# Fitting a nanobody to the charged helices of a CsbD-like protein

A helical surface that mixes lysine and arginine with alanine, isoleucine and leucine poses a double problem. Its charges are costly to strip of water unless they find polar partners, while its nonpolar patches need a close fit. Such a surface was the site here, on a CsbD-like domain-containing protein from Dictyobacteraceae.

Target sequence: MSNEYENKDLGTKGDENTLKGKAKEAAGKIQSALGKATDNPKIEGKGDARQVEGKTQKTVGHTERKIDNALDPEKP

Starting nanobody: QVQLQESGGGLVQAGGSLRLSCAASGNIPSDNVMGWYRQAPGKERELVAGILRGGIAEYADSVKGRFTISRDNAKNTVYLQMNSLKPEDTAVYYCAVVLLPSYPGGDDEPYWGQGTQVTVSS

Co-folded model of the target and the binder:
Amino acid sequence: MSNEYENKDLGTKGDENTLKGKAKEAAGKIQSALGKATDNPKIEGKGDARQVEGKTQKTVGHTERKIDNALDPEKP
Amino acid sequence: QVQLQESGGGLVQAGGSLRLSCAASGNIPSDNVMGWYRQAPGKERELVAGILRGGIAEYADSVKGRFTISRDNAKNTVYLQMNSLKPEDTAVYYCAVVLLPSYPGGDDEPYWGQGTQVTVSS
Repeated sequence: MSNEYENKDLGTKGDENTLKGKAKEAAGKIQSALGKATDNPKIEGKGDARQVEGKTQKTVGHTERKIDNALDPEKP
Repeated sequence: QVQLQESGGGLVQAGGSLRLSCAASGNIPSDNVMGWYRQAPGKERELVAGILRGGIAEYADSVKGRFTISRDNAKNTVYLQMNSLKPEDTAVYYCAVVLLPSYPGGDDEPYWGQGTQVTVSS
């Protein structure tokens, strides 16, 4: 039986953060484009901020995966 | 809480076409981005295309001119028309919905579908 108490190890958390970050970054880029197209700097600014949040979260996720790979030499 | 159901994947010859669909259900605020991502074996998941309620869309450079994303807001359904398919388009395609609260850092957690396989043979 799998180990129920360890469902969120560092590598899994890193993969989750990478996926969330990618989605937020893409959504932010699209929202920024809407703000530009409608000449709405408030909407553009929200999109730009969301893009930065997504990039940061993606970077955190990649770092968590790299650390987990170093601690688990069985993974490629 | 959002549930996503993809359909339309399959096996197709290079140069062929497929149309993917993804129906979203549950409590879906009107401000959202729906999109398609893909993941080939051994690679990270990457954006293919995303679209806002108003129709503004973004595409990966590798699919521009070949793929078209569209949405039916009344059905909360997003579509991906894939033309001129190449073997390198082979991947599991995932639907995603990203909620856009008034400010970044709110409850904007992305929701993912289970994925649908697209295989393009040469």

All structures and binding outcomes described here were computed, and none was measured in an assay. Residues are numbered sequentially along each chain, without an antibody numbering scheme.

In the starting model, the binder's framework lay against target Leu19, Lys22, Ala23 and Ala26. CDR1 touched target Ala27, CDR2 covered Ile30 and Leu34, and CDR3 reached Lys20, Lys24, Lys46 and Arg50. Each round changed the best binder so far, called the reference, and was compared with it.

## Round 1: p.Tyr103Glu + p.Asp108Arg

Once these changes were made, the predicted interaction was undermined. In CDR3, binder Asp108 had formed salt bridges with target Lys24 and Arg50, while Tyr103 only grazed Arg50. The variant could not be placed reliably, plausibly because arginine brought positive charge to an already basic patch. The starting design remained the reference.

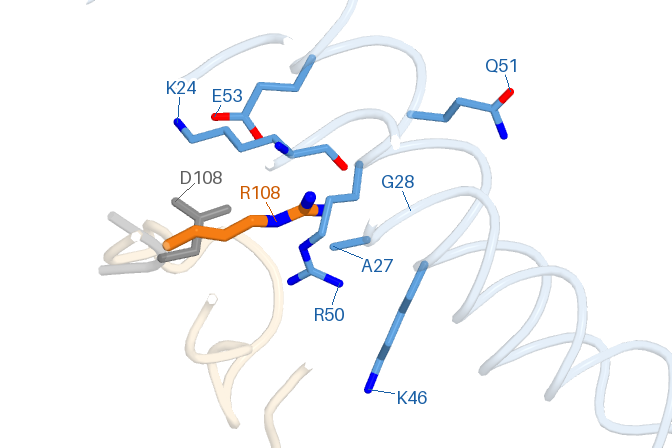
Binder p.Asp108Arg overlaid on the earlier pose near target Lys24 and Arg50, with the old side chain gray, the new one orange and target residues blue. Each close-up shows one of several predicted models, with close polar atoms joined by dashes; only those that persist from model to model count as bonds in the text.

## Round 2: p.Leu100Trp + p.Ser102Tyr + p.Asp108Gln

These CDR3 changes made the binder a worse predicted partner and were discarded. Binder Leu100 had rested against target Arg50, and Ser102 had made a backbone hydrogen bond with target Lys46. No dependable pose emerged. Glutamine could not replace the charge of Asp108, and the aromatic rings may have crowded the loop.

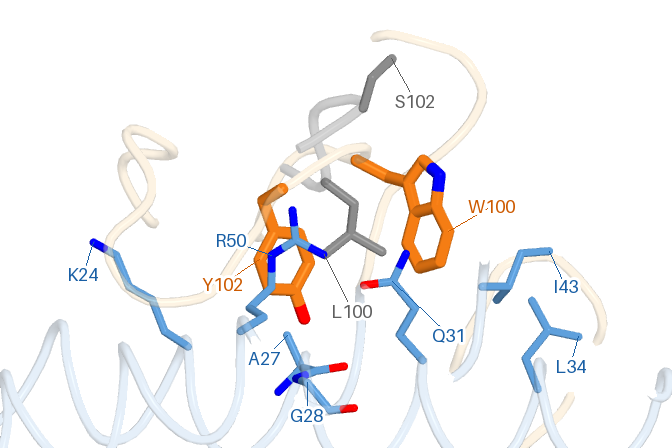
Binder p.Leu100Trp + p.Ser102Tyr overlaid on the earlier pose near target Gln31 and Arg50.

## Round 3: p.Ile56Val + p.Ser102Ala + p.Pro104Gly

Per the model, binding moved downward, and the reference stood. Binder Ile56, in CDR2, had contacted target Leu34, while Pro104, in CDR3, brushed target Glu53. The variant's position was uncertain, leaving no contacts to explain the decline, although replacing proline with glycine generally loosens a loop.

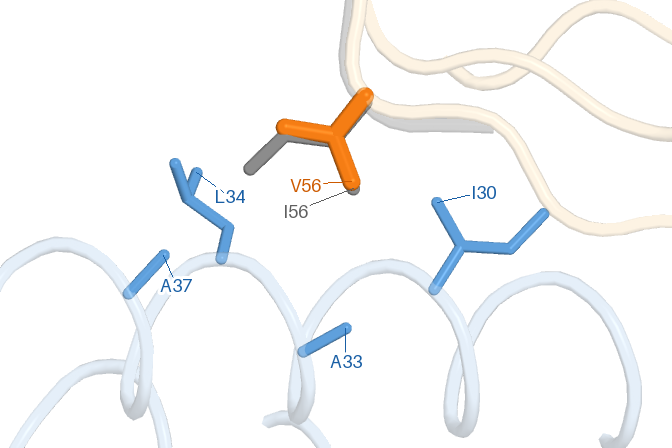
Binder p.Ile56Val overlaid on the earlier pose near target Ile30 and Leu34.

## Round 4: p.Glu58Tyr + p.Ser102Pro + p.Pro104Ser

Given these changes, predicted binding dropped, and none was kept. Binder Glu58, in CDR2, had lain against target Ile30. No convincing complex was modelled. Moving a proline from position 104 to 102 may have reshaped CDR3 near target Lys46, but that effect could not be separated from the tyrosine's.

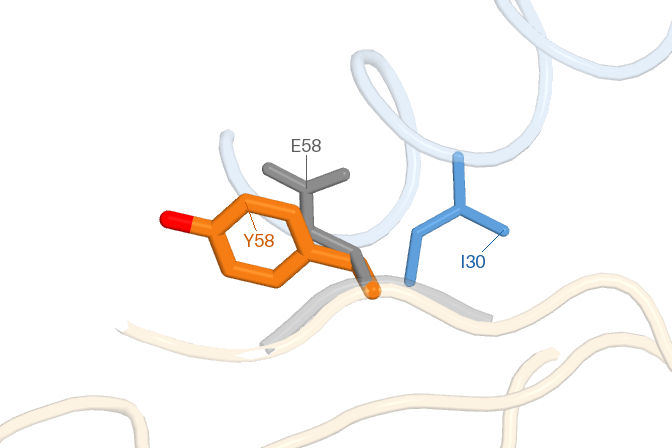
Binder p.Glu58Tyr overlaid on the earlier pose beside target Ile30.

## Round 5: p.Ile56Thr + p.Pro101Ala

Once this pair was introduced, the predicted interaction was greatly strengthened, and the variant became the reference. Where binder Ile56 had met only target Leu34, the smaller Thr56 also reached Ile30 and Ala33. Binder Ala101 kept the proline's backbone hydrogen bond to target Arg50.

Elsewhere in CDR3, Pro104 and Gly106 gained backbone hydrogen bonds with target Lys24, Asp107 paired with target Lys20, and Asp108 no longer sat close to the like charge of target Glu53. Binder Tyr37 and Val98 lost some packing. Removing the proline ring may have let the loop settle more favorably, though neither change was tested alone.

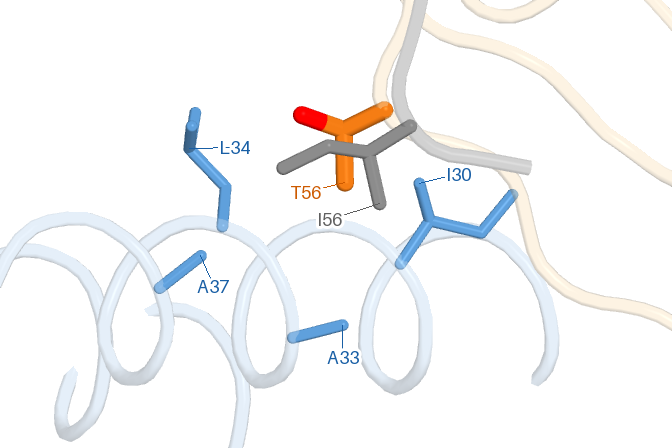
Binder p.Ile56Thr near target Ile30, Ala33 and Leu34.

## Round 6: p.Val98Glu + p.Gly105Arg

This CDR3 pair made the binder a far worse predicted partner and was rejected. Binder Val98 had lightly touched target Ala23, and Gly105 had skimmed target Lys24 and Glu53. The variant found no trustworthy placement. Long, charged side chains may have suited neither the nonpolar spot nor the glycine's place in the loop.

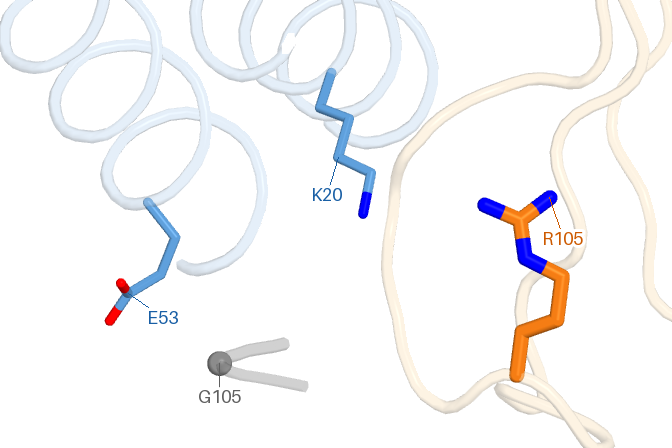
Binder p.Gly105Arg overlaid on the earlier pose near target Lys20 and Glu53.

## Round 7: p.Glu58Asp + p.Val98Leu

Per the model, binding moved sharply downward, so the reference was retained. The binder shifted on the target. Its Asp58 held no steady contact where glutamate had packed against target Ile30 and Ala33, and its Leu98 grazed target Lys29 instead of Ala23. Binder Thr56 also left target Ala33, and Pro104 lost its bond to target Lys24. The larger leucine may have displaced the binder.

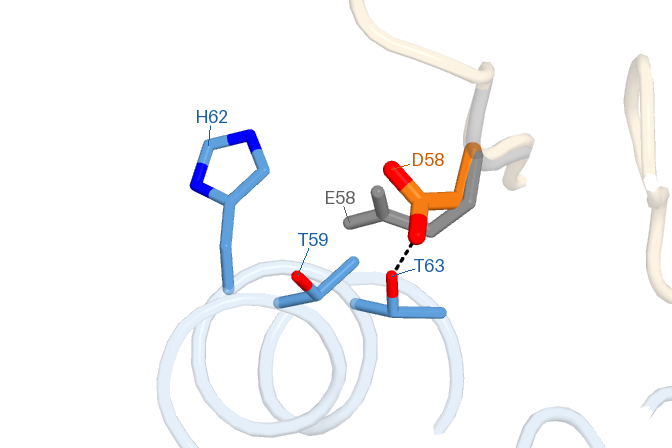
Binder p.Glu58Asp near target Thr59, His62 and Thr63, with the old binder laid onto the new pose.

## Round 8: p.Leu100Asp + p.Gly106Asp + p.Asp108Tyr

Given these changes, predicted binding dropped steeply, and they were abandoned. All affected CDR3 residues that had engaged the target's basic patch: Leu100 through packing on Arg50, Gly106 through a backbone bond to Lys24, and Asp108 through salt bridges to both. No reliable pose remained, suggesting that acids added nearby could not stand in for the original arrangement.

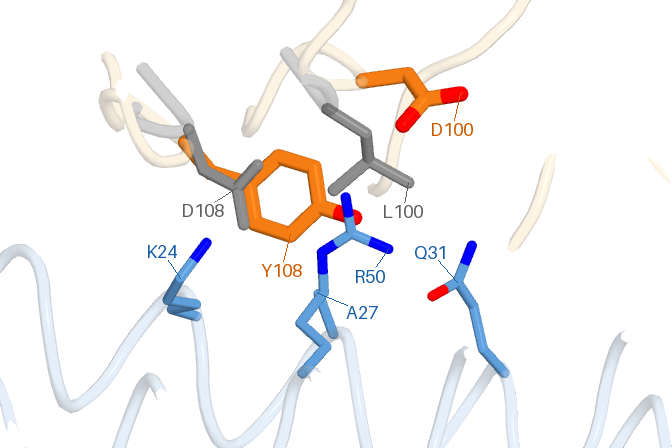
Binder p.Asp108Tyr + p.Leu100Asp overlaid on the earlier pose near target Lys24 and Arg50.

## Round 9: p.Gly50Gln + p.Leu52Tyr + p.Gly105Glu

Once these changes were made, the predicted interaction was severely undermined, and the reference stood. In CDR2, Gly50 had just reached target Ile30, while Leu52 covered Ile30 and Leu34. The model could not settle on a complex. Extra bulk may have obstructed this nonpolar patch, and Glu105 risked repulsion from target Glu53.

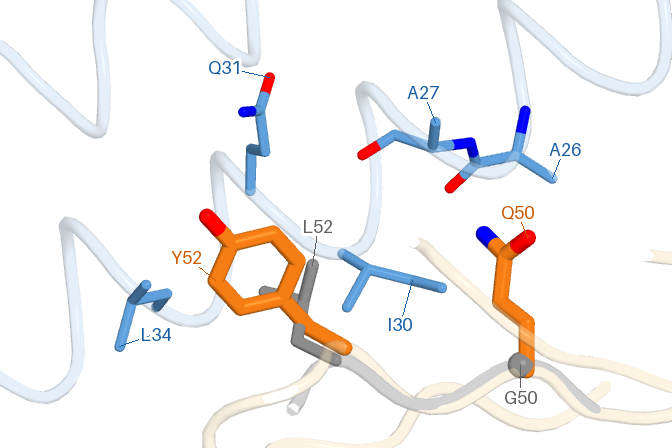
Binder p.Leu52Tyr + p.Gly50Gln overlaid on the earlier pose near target Ile30 and Leu34.

## Round 10: p.Gly105Ser + p.Pro110Val

This pair made the binder a much worse predicted partner and was dropped. Binder Pro110, in CDR3, had packed against target Lys20 and Ala23, but the variant had no dependable pose. Position 105 had now been altered in several losing variants, hinting that the loop needed glycine's backbone freedom.

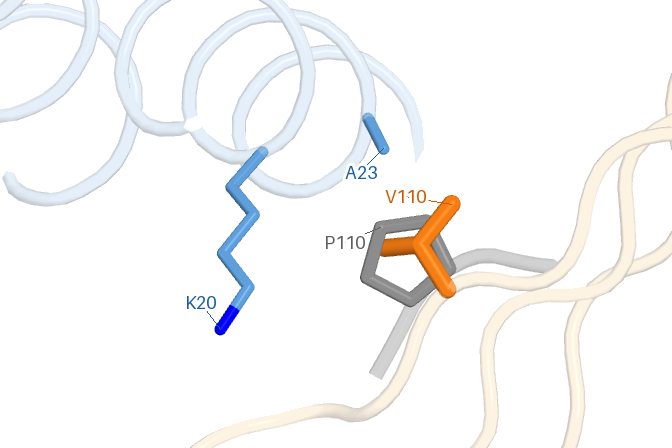
Binder p.Pro110Val overlaid on the earlier pose near target Lys20 and Ala23.

## Round 11: p.Glu58Asp + p.Gly105Ser + p.Pro110Val

Per the model, binding again moved far downward, leaving the reference unchanged. Shortening binder Glu58, which had lain against target Ile30 and Ala33, did not rescue the previous pair. With the placement still unresolved, little could be learned about the aspartate itself.

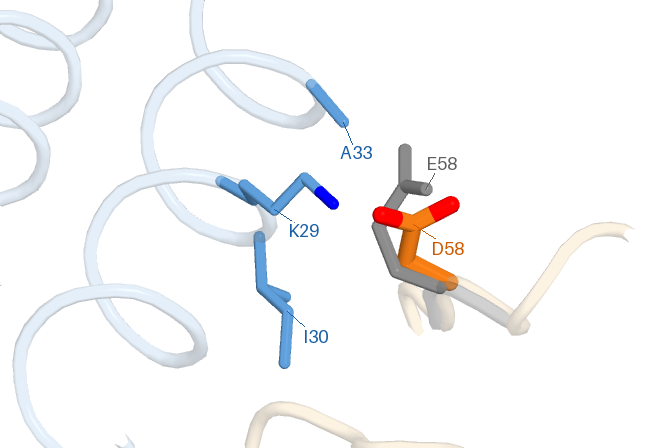
Binder p.Glu58Asp overlaid on the earlier pose near target Lys29, Ile30 and Ala33.

## Round 12: p.Gly50Leu + p.Leu100Tyr + p.Tyr103Arg

Given these changes, predicted binding dropped heavily, and none was retained. Binder Gly50 had sat near target Ile30, and Leu100 and Tyr103 near target Arg50. No credible pose was obtained. Crowding at binder positions 50 and 100, or repulsion between the arginines, could have contributed.

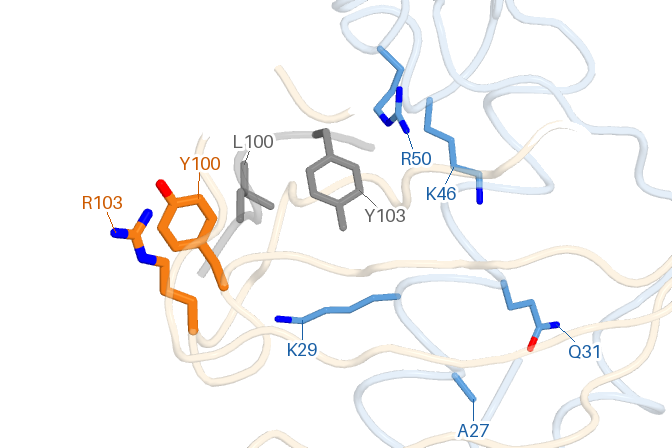
Binder p.Leu100Tyr + p.Tyr103Arg with target Gln31, Lys46 and Arg50.

## Round 13: p.Arg53Gly + p.Pro110Val

Once this pair was introduced, the predicted interaction was strengthened, giving a new reference. Binder position 53, in CDR2, made no steady contact before or after, and Val110 packed against target Lys20 and Ala23 as proline had. Binder Tyr37 and Val98 regained target Ala23 and Ala27, respectively, and Gly105 gained a backbone bond to target Glu53. Contacts with target Ala33 and the bond from binder Pro104 to target Lys24 were lost.

The changed residues' own contacts did not explain the gain, though removing an arginine may have eased the approach to a basic surface. Valine's acceptance here pointed toward p.Gly105Ser as the likelier liability in rounds 10 and 11.

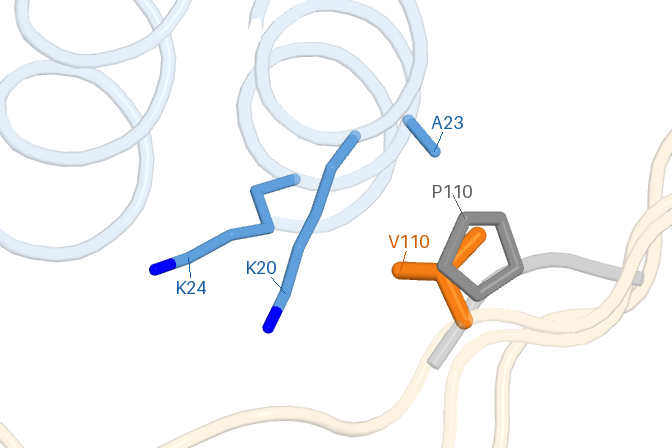
Binder p.Pro110Val near target Lys20, Ala23 and Lys24.

## Round 14: p.Thr56Asp + p.Asp108Gly

These changes made the binder a far worse predicted partner and were discarded. Binder Thr56 had covered target Ile30 and Leu34. Asp108 had made a backbone bond with target Lys20, packed against Lys24 and formed a salt bridge with Arg50. The variant could not be positioned reliably, perhaps because it added charge to a nonpolar patch while removing it from a basic one.

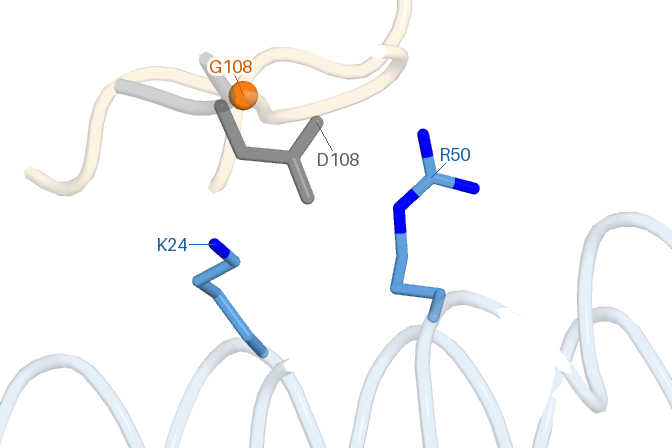
Binder p.Asp108Gly overlaid on the earlier pose near target Lys24 and Arg50.

## Round 15: p.Val33Phe + p.Thr56Met + p.Leu100Asp

Per the model, binding moved sharply downward, and the reference stood. In CDR1, Phe33 extended valine's contact with target Ala27 to Ala26 and Ile30. Binder Met56 kept target Ile30 and Leu34, and Asp100 formed salt bridges with target Lys46 and Arg50. The pose shifted, however, breaking hydrogen bonds from binder Glu44, Ala101 and Gly105 to target His62, Arg50 and Glu53, respectively. The new contacts apparently did not repay that disruption.

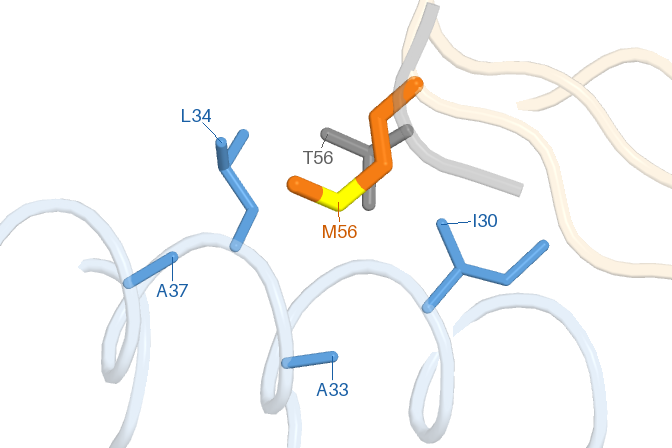
Binder p.Thr56Met near target Ile30, Ala33 and Leu34.

## Round 16: p.Ser102Thr + p.Asp108Ala

Given this pair, predicted binding dropped steeply, and it was rejected. No dependable complex was modelled. Alanine could not reproduce the salt bridge from binder Asp108 to target Arg50, and threonine's branch may have disturbed the backbone where Ser102 had bonded to target Lys46.

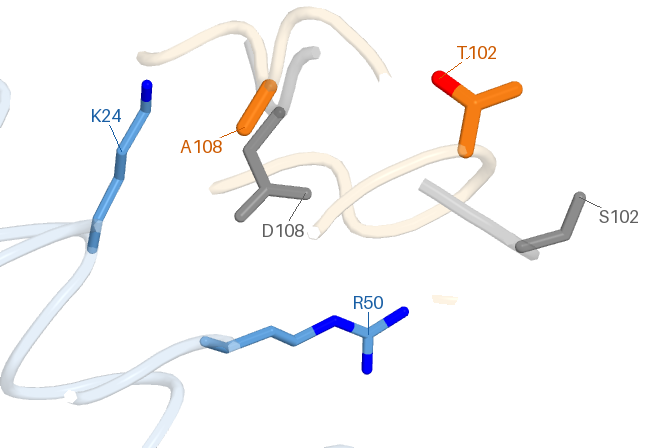
Binder p.Asp108Ala + p.Ser102Thr with target Lys24 and Arg50.

## Round 17: p.Leu52Met + p.Glu58Asp + p.Gly106Val

Once these changes were made, the predicted interaction was strengthened, and the variant became the reference. Binder Met52 kept leucine's contacts with target Ile30 and Leu34 and added Gln31, plausibly through its flexible reach. Asp58 kept target Ile30 and gained a salt bridge with Lys29. Val106 made no steady contact where glycine had brushed target Glu53.

Binder Asp107 also gained a salt bridge to target Lys24, although Glu44 stopped packing against target Lys22 and Gly105 lost its bond to target Glu53. Since p.Glu58Asp had accompanied losses in rounds 7 and 11, any benefit seemed to depend on the surrounding residues.

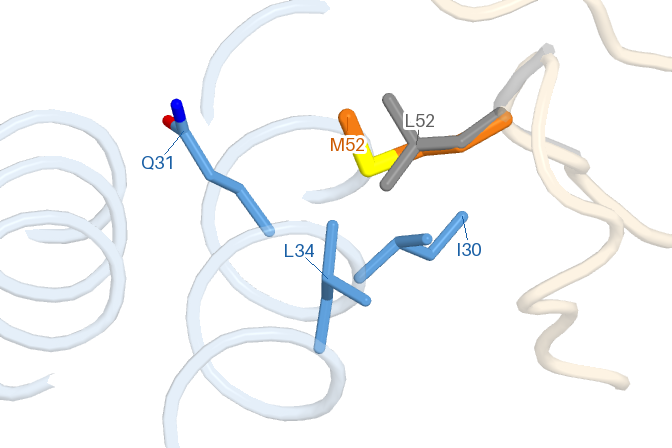
Binder p.Leu52Met near target Ile30, Gln31 and Leu34.

## Round 18: p.Val33Tyr + p.Asp58Asn + p.Asp107Leu

These changes made the binder a much worse predicted partner and were not kept. Binder Tyr33 spread from target Ala27 to Ala26 and Ile30, but Met52 and Thr56 both lost target Leu34. Asn58 retained target Ile30 without the salt bridge to Lys29, and Leu107 traded salt bridges with target Lys20 and Lys24 for packing on Glu53. Lost charge pairing and aromatic bulk could both have contributed.

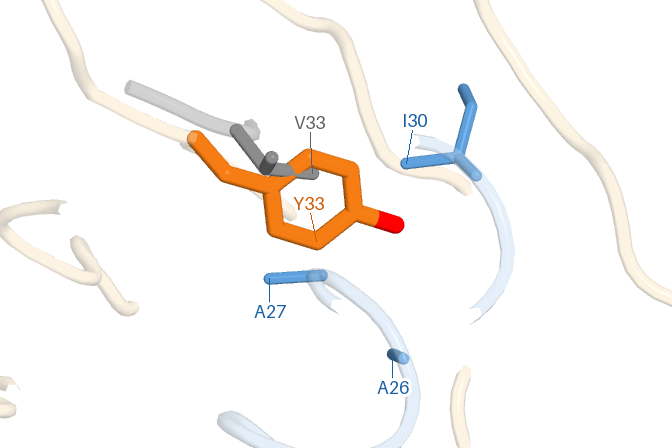
Binder p.Val33Tyr near target Ala26, Ala27 and Ile30.

## Round 19: p.Gly50Lys + p.Asp58Phe

Per the model, binding moved far downward, and the reference was retained. The variant had no reliable placement. Phenylalanine removed the charge that had paired binder Asp58 with target Lys29, while lysine put bulk and positive charge where Gly50 had lightly touched target Ile30.

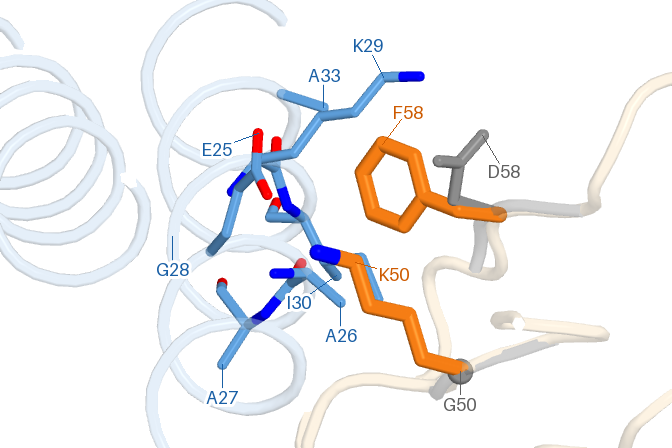
Binder p.Asp58Phe + p.Gly50Lys overlaid on the earlier pose near target Ala26, Lys29 and Ile30.

## The resulting design

The best design came from round 17 and carried p.Leu52Met + p.Arg53Gly + p.Ile56Thr + p.Glu58Asp + p.Pro101Ala + p.Gly106Val + p.Pro110Val. It was predicted to bind far better than the starting nanobody, with a confidently modelled interface.

Final sequence: QVQLQESGGGLVQAGGSLRLSCAASGNIPSDNVMGWYRQAPGKERELVAGIMGGGTADYADSVKGRFTISRDNAKNTVYLQMNSLKPEDTAVYYCAVVLLASYPGVDDEVYWGQGTQVTVSS

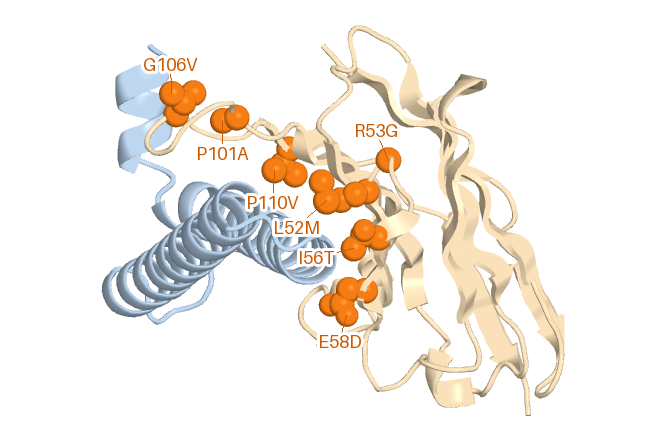
The whole final complex, with the target pale blue, the binder pale orange and side chains that differ from the start as orange spheres.

## What the target asks of a binder

The predictions favored acids placed opposite the target's basic residues: binder Glu44 at Lys22, Asp58 at Lys29, Asp107 at Lys20 and Lys24, and Asp108 at Arg50. Every variant lacking Asp108 fared worse.

Between these charges, they favored side chains of modest size. Binder Val33, Val98 and Val110 covered target Ala23 and Ala27, while Met52 and Thr56 covered Ile30 and Leu34. Binder Leu100 packed against target Arg50, to which Ala101 made a backbone bond. The unchanged framework residues Tyr37, Arg45, Leu47 and Trp112 supported the interface along target Leu19 to Ala26.

The predictions disfavored aromatics at binder positions 33, 52, 58 and 100, added positive charge near the target's basic residues, and replacement of binder Gly50, Val98, Ser102 or Gly105. Because changes always came in groups, these preferences remained inferences. Overall, the models favored close packing and well-placed acids that preserved the pose over added bulk or extra contacts that disturbed it.